# Shaping a minibinder against a Nek8-like kinase

Let's begin with a histidine. It sat near the end of a largely hydrophobic helix, just before a loop rich in polar and charged side chains, so a binder here faced two kinds of surface. It belonged to our target, serine/threonine-protein kinase Nek8-like isoform X2 from Schistocerca.

Here is the target sequence, which may cover just one domain: MECYREIRVVGRGSFGAVHLCERRSDGQQVVVKRVSISQMTDSELEASCTEVRVLSMVQHPLVVRYLDSVVQDEALHIVMEYLPGGTLRDFLRARDGRLLPQQDVVTWASQLVLALYHIHSLNVLHRDITSSNILLTANHRCLKIGDFGISKILARL

And here is the starting design, a 63-residue minibinder with two helices: MLSSEEAKEKIKKLIDKGPEAVLKKRKENGDDDDDEEEDEEEIKALYEEVEELAEYLFSLMKN

Modelled complex:
Amino acid sequence: MECYREIRVVGRGSFGAVHLCERRSDGQQVVVKRVSISQMTDSELEASCTEVRVLSMVQHPLVVRYLDSVVQDEALHIVMEYLPGGTLRDFLRARDGRLLPQQDVVTWASQLVLALYHIHSLNVLHRDITSSNILLTANHRCLKIGDFGISKILARL
Amino acid sequence: MLSSEEAKEKIKKLIDKGPEAVLKKRKENGDDDDDEEEDEEEIKALYEEVEELAEYLFSLMKN
């Protein structure tokens, strides 16, 4: 993790804090999710690493890009692209009940179906299709499916 | 430009056809991933989750 400079905490899940970081090699902003593995068996760790490897194979414009994973300091660090638009849930909450333009809703719904179709064609099942796991681009014109349920998989362990 | 109801209907049709399209594409690609059986029911359940989210968004849409 010395390749990354921590900027701030941007969220928390059941597994721990989510950090916004900057990759030192090129200045790219990334999100790092840290999951403790100190209480995992070797079998549980291998299963988690296998699932992360499967997620690294998914590349689609409407899916949050997996960038790297590192085991360090008794934790698994998962590095993903940063989407400054935040979650769909937070965006909708910030609108405080204001209705959405039809164009935005139709675009987002279409993008969601297309992203899901792609993910399923790769035999990856993503069971966390909620507004809190849907992320937006900075201009809010595009959505991306988030962490592929890594948090749920690891919480089961 | 489509009417609000025409747009909703198109999206619902895409969601409804999703499981069948996925299973057909996997068959056409000669899927060699035989180590892991995929439950058609699980695929359908995931598309039901997508439908629920889409319906929520439609409920917030201007008409």

That histidine was the target's His120, and both binder helices touched it. In each round, a script chose mutations and applied them to the best design so far. All structures and binding effects were computed by a model, and none was measured.

## Round 1: V50A

The binder's Val50, in its second helix, rested against the target's Leu116 and Ile129. With alanine there, the design was expected to bind about as well as before, and the mutation was not kept. Ala50 touched the target's Leu112 instead, so one hydrophobic contact may have made up for those lost.

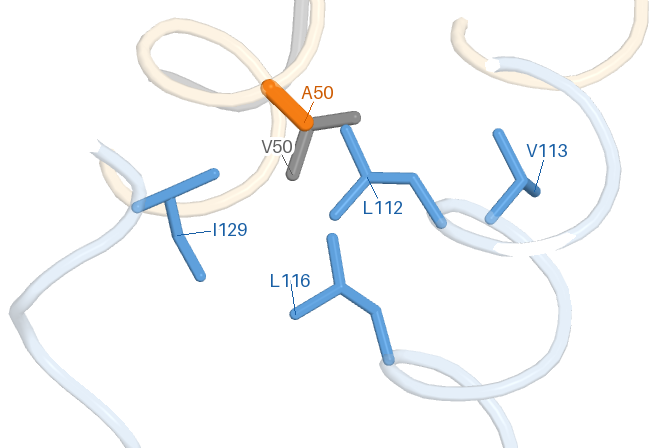
V50A beside the target's Leu112, Val113, Leu116 and Ile129, with the old side chain gray, the new one orange and target residues blue. The close-ups each come from a single predicted structure, whose polar contacts are dashed; the text goes by what most predictions agree on, which may be fewer bonds.

## Round 2: K25Q and E38L

In the binder's first helix, Lys25 lay against the target's Tyr117 and Ser121, while Glu38, in the second, had no lasting partner. Mutating both left predicted binding about level, so the starting design stayed. Gln25 hydrogen-bonded to Tyr117, perhaps a fair trade for the lost packing, and Leu38 found no regular contact.

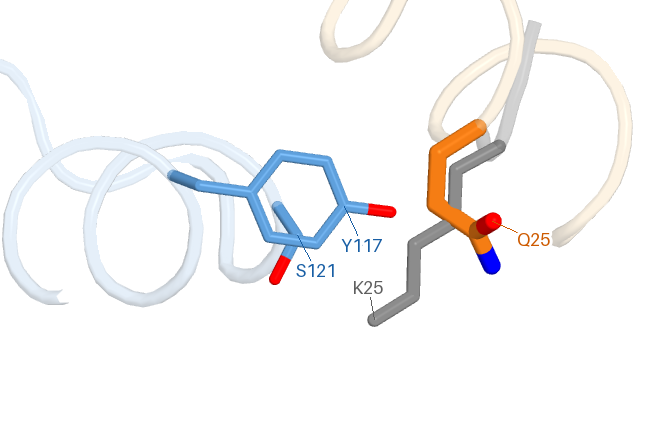
K25Q with the target's Tyr117 and Ser121.

## Round 3: V50L

Now back to the binder's Val50, next to the target's Leu116 and Ile129, this time changed to leucine. The result was expected to be a stronger binder and became the best design so far.

Leu50 kept both contacts and also reached the target's Leu112 and Val113. The longer side chain probably filled this hydrophobic patch more completely than valine or alanine could. Next door, the binder's Glu49 gained a hydrogen bond to the backbone of Ile129.

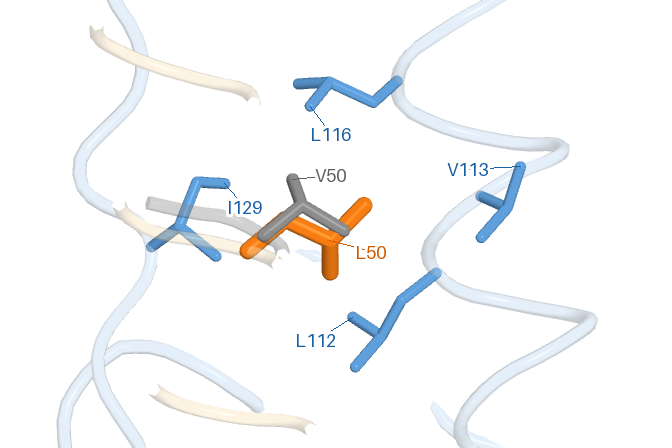
V50L among the target's Leu112, Val113, Leu116 and Ile129.

## Round 4: Y47T

Threonine replaced the binder's Tyr47, which leaned from the second helix onto the target's Leu116 and His120. The prediction was a far weaker binder, and the mutation was dropped. The model could not place this variant reliably, so we have no new contacts to read. Presumably the short threonine could not cover the surface that the aromatic ring had covered.

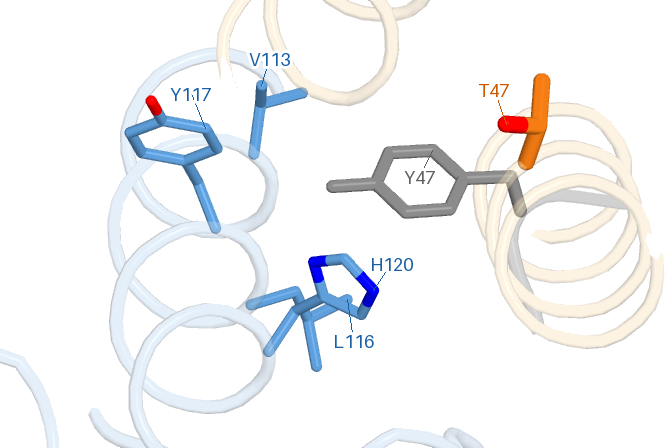
Y47T with the target's Val113, Leu116, Tyr117 and His120.

## Round 5: E49P and L60F

Both mutations fell in the binder's second helix. Glu49 hydrogen-bonded to the target's Ile129 backbone but sat near its Asp128, another negative charge. Leu60 touched the target's Leu92 and Leu100 and shared a backbone hydrogen bond with the latter. Together, the mutations were expected to make a stronger binder, and both were carried forward.

Pro49 only grazed Ile129, while Phe60 kept the Leu92 contact and the backbone bond. Elsewhere, the binder's Glu42 gained a salt bridge to the target's Arg156. Relief of charge repulsion may have helped, as may the larger ring, but this round could not separate them.

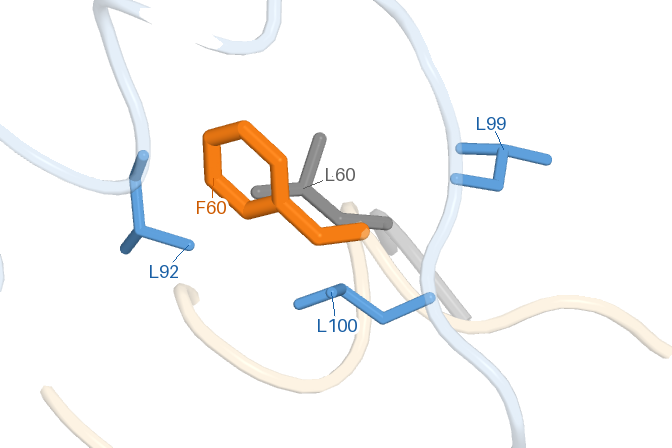
L60F near the target's Leu92, Leu99 and Leu100.

## Round 6: K62I

In the binder's tail, Lys62 lay along the target's Leu99 and Leu100, with a backbone-to-backbone hydrogen bond to Leu100. Isoleucine made no real difference to expected binding and was set aside. It preserved all those interactions, which suggests that the lysine's charge mattered little.

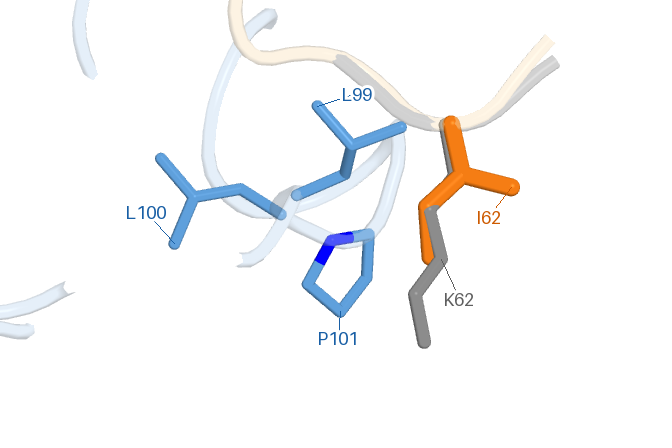
K62I alongside the target's Leu99, Leu100 and Pro101.

## Round 7: L50Q

By now the binder's Leu50 touched the target's Leu112, Val113 and Leu116. With glutamine in its place, the design was expected to be a much weaker binder, so leucine stayed.

Gln50 still reached Leu112 and Leu116 but lost Val113, and the binder's Tyr47 came away from Leu116. Glutamine is close to leucine in size, so the likely cost was burying a polar amide among side chains that cannot hydrogen-bond to it.

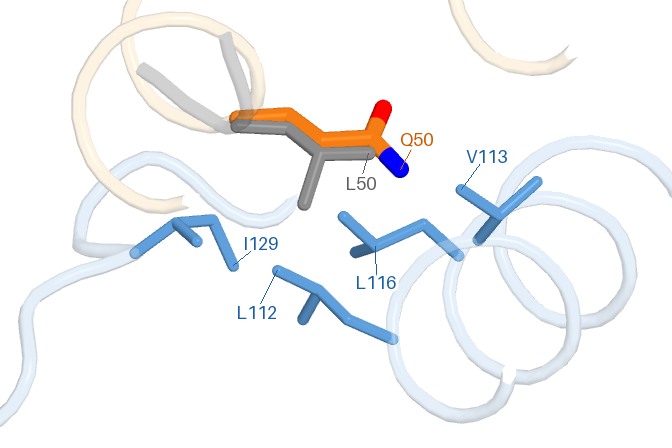
L50Q with the target's Leu112, Val113, Leu116 and Ile129.

## Round 8: N29E

Asn29, in the binder's first helix, had no consistent contact with the target and was changed to glutamate. Predicted binding held steady, and the mutation was not adopted. Glu29 found no partner either, which probably explains the result.

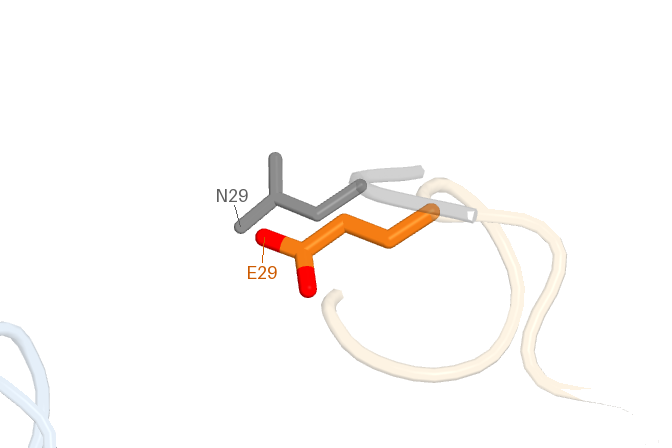
N29E, with no target residue near enough to be drawn.

## Round 9: L2Q

At the binder's amino-terminal end, Leu2 made a backbone hydrogen bond to the target's Gln102. The glutamine variant was expected to be a comparable binder, and leucine remained. The same bond formed afterward, plausibly because it did not depend on the side chain.

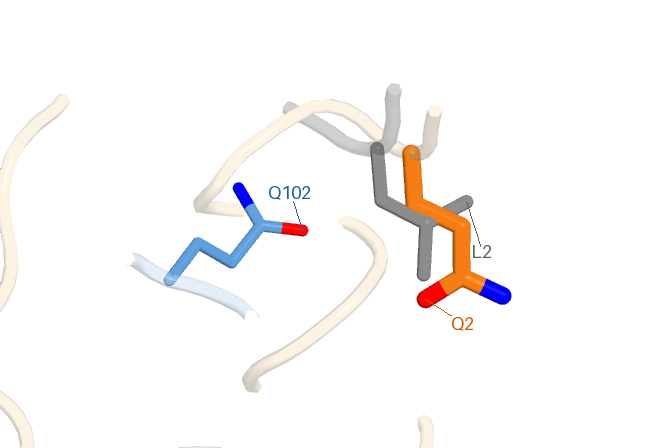
L2Q beside the target's Gln102.

## Round 10: F60V

Here valine replaced the binder's Phe60, which touched the target's Leu92 and bonded to the backbone of its Leu100. This design was expected to be a weaker binder, so phenylalanine was retained.

Val60 kept the backbone bond and touched Leu100, but it lost Leu92, and the binder's Leu53 lost the target's Leu112. Both leucine and phenylalanine had reached Leu92, so valine may simply have been too short.

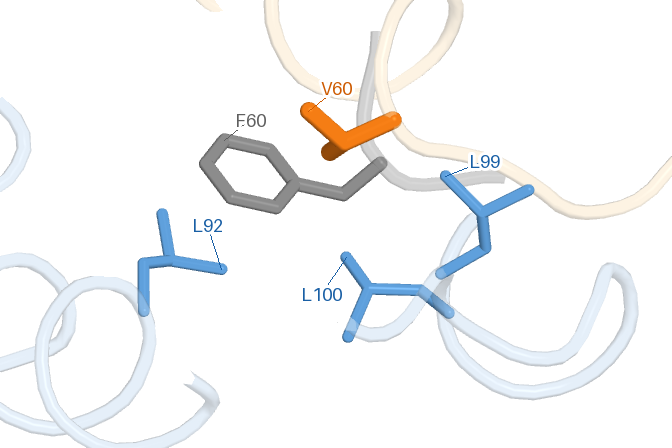
F60V with the target's Leu92, Leu99 and Leu100.

## Round 11: S4K, L46D and M61A

Three binder positions changed at once. Ser4, in the first helix, brushed the target's Gln102. Leu46, in the second, lay against the target's His120, Leu125 and Arg127, and Met61, in the tail, touched its Gln102 and Val105. A stronger binder was predicted, and all three mutations entered the best design so far.

Asp46 hydrogen-bonded to His120 and to the target's backbone at His126 and Arg127. Lys4 still only brushed Gln102, and Ala61 kept just Val105. A carboxylate suits a histidine and exposed backbone amides, so Asp46 is a tempting explanation, but it was never tested alone.

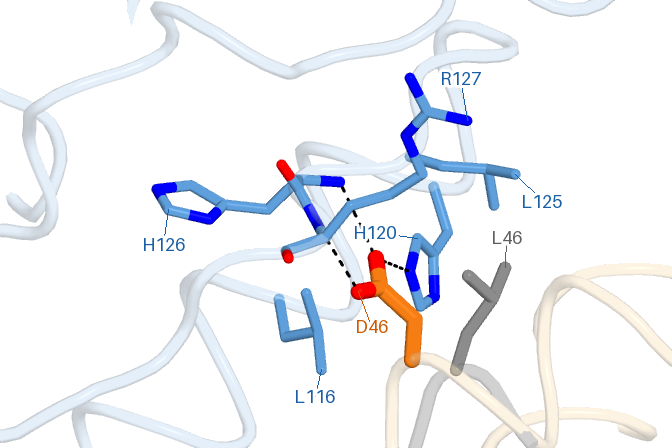
L46D among the target's Leu116, His120, Leu125, His126 and Arg127.

## Round 12: K25M and D39S

The binder's Lys25 now only skimmed the target's Tyr117 and Ser121. Its Asp39, in the second helix, touched the target's Leu154 and formed a salt bridge with Arg156. Expected binding was essentially unchanged by the two mutations, and neither was kept. Met25 settled against Tyr117 and Ser121, while Ser39 lost both partners, so a gain and a loss may have cancelled.

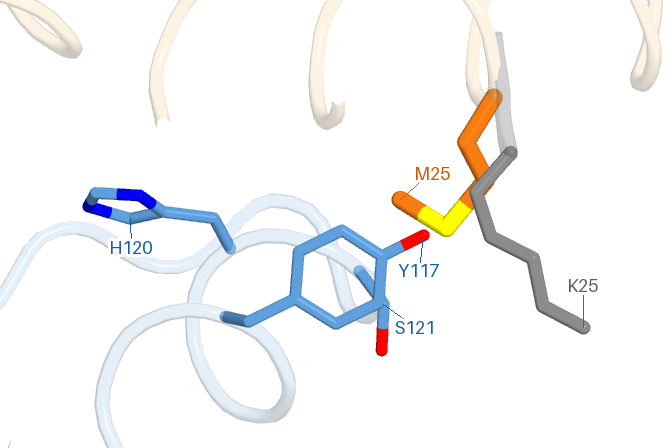
K25M near the target's Tyr117, His120 and Ser121.

## Round 13: K62Y

Next, tyrosine replaced the binder's Lys62, which still lay along the target's Leu99 and Leu100. The variant was expected to be a weaker binder and was discarded.

Tyr62 touched the target's Gln102 instead, giving up both leucines and the backbone bond to Leu100. Recall that isoleucine had preserved them. The trouble was therefore probably the bulky ring shifting the tail, more than the missing charge.

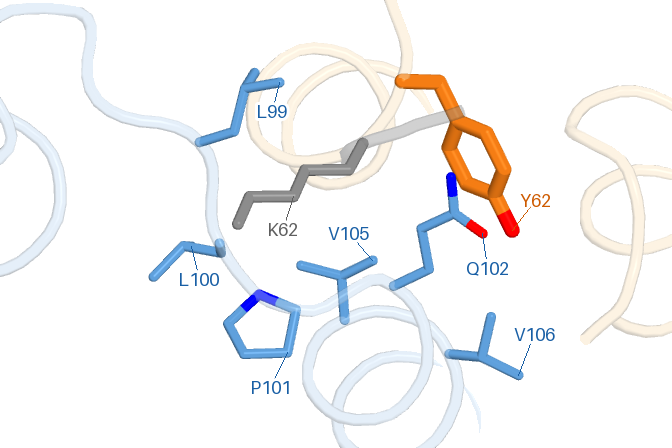
K62Y with the target's Leu99, Leu100, Pro101, Gln102, Val105 and Val106.

## Round 14: V22I

Val22, in the binder's first helix, rested on the target's Tyr117 and His120. With isoleucine, the design was expected to be neither a stronger nor a weaker binder, and valine stayed. Ile22 kept both contacts and added the target's Ser121, apparently too small a gain to matter.

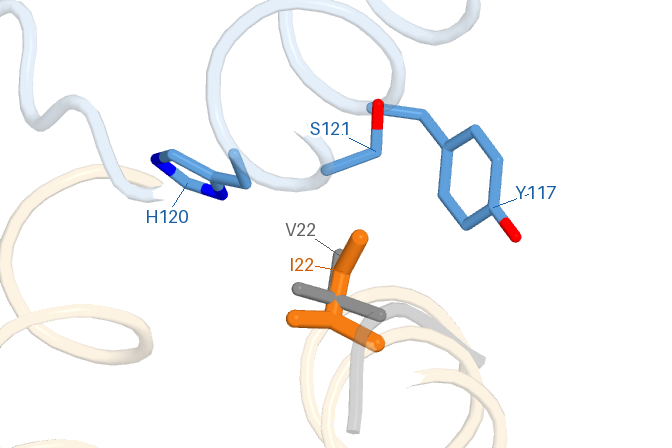
V22I beside the target's Tyr117, His120 and Ser121.

## Round 15: P49R

The binder's Pro49, by this point resting against the target's Ile129, became arginine. This was expected to give a stronger binder, and it became the best design so far.

Arg49 lay against the target's Arg127 and hydrogen-bonded to its backbone. Arginine also suits a helix better than proline, and its charge may suit the target's nearby Asp128 better than the original glutamate's did, although no salt bridge appeared there.

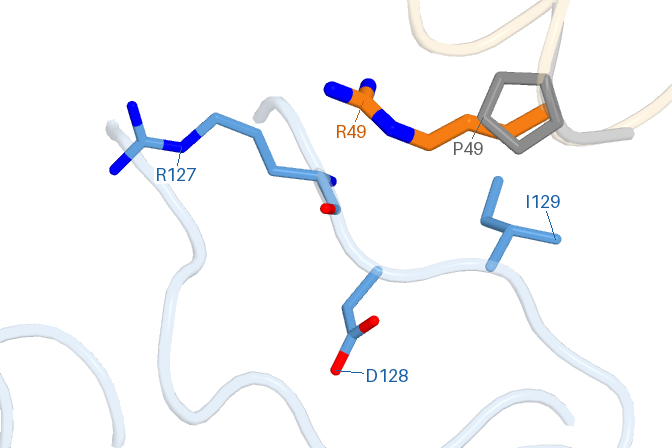
P49R with the target's Arg127, Asp128 and Ile129.

## Round 16: L50R and K62R

Arginine went into two binder positions: Leu50, against the target's Leu112, Val113 and Leu116, and Lys62, along its Leu99 and Leu100. A far weaker binder was expected, and both mutations were rejected.

No trustworthy arrangement of the complex emerged. Given what glutamine did at position 50, a charge in that hydrophobic patch is the likelier cause, though K62R was not tested separately.

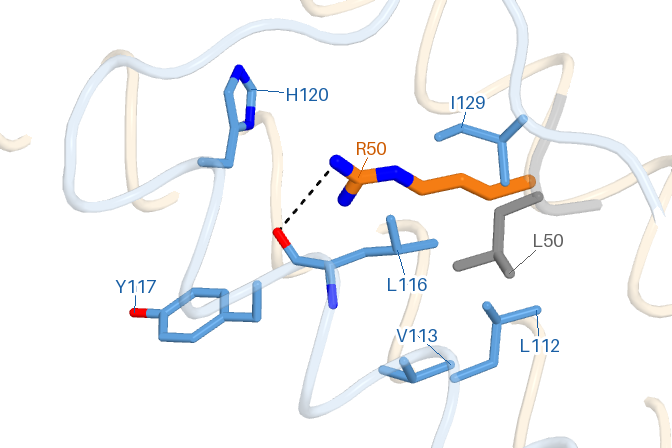
L50R with the target's Leu112, Val113, Leu116, Tyr117, His120 and Ile129.

## Round 17: G18K

Gly18, in the binder's first helix, made no persistent target contact and was changed to lysine. The design was expected to bind about equally well, so glycine remained. Lys18 reached the target's Val113 and Tyr117, and the contacts do not explain why this brought no benefit.

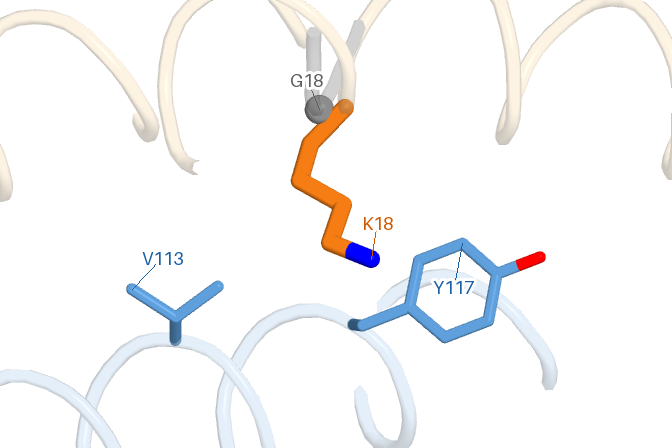
G18K near the target's Val113 and Tyr117.

## What this target wants from a binder

The best design overall came from round 15: MLSKEEAKEKIKKLIDKGPEAVLKKRKENGDDDDDEEEDEEEIKADYERLEELAEYLFSFAKN

It differed from the start by S4K, L46D, E49R, V50L, L60F and M61A. It was expected to be a far stronger binder than the starting design, and its interface was modelled with confidence.

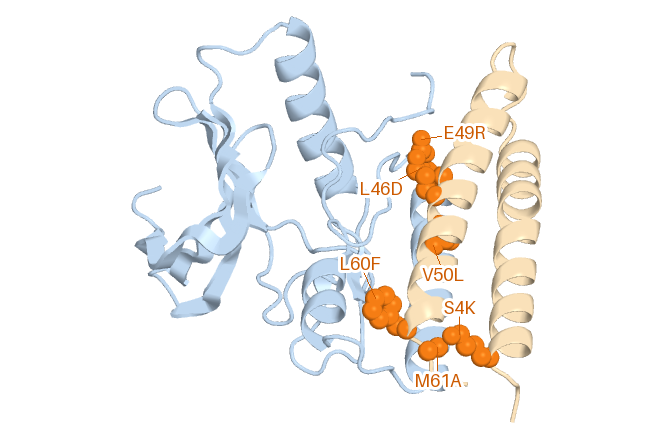
The final complex, with the target pale blue, the binder pale orange and side chains that differ from the start as orange spheres.

So what should you take away? The predictions favored an interface carried mainly by the binder's second helix. Against the target's hydrophobic helix, they favored leucine at binder position 50 and the ring of tyrosine at 47. At 60, they favored a large hydrophobic side chain that reached the target's Leu92.

Toward the target's His120 and the loop beyond it, the predictions favored hydrogen-bonding partners: arginine at binder position 49 and, less certainly, aspartate at 46. At 62, either lysine or isoleucine preserved the backbone bond to the target's Leu100. The mutations tried at 2, 18, 22, 25, 29, 38 and 39 made little predicted difference, even when they added contacts.

Finally, the predictions argued against a polar side chain at binder position 50, and probably a charged one too. They also disfavored short replacements for the rings at 47 and 60, and a bulky ring at 62.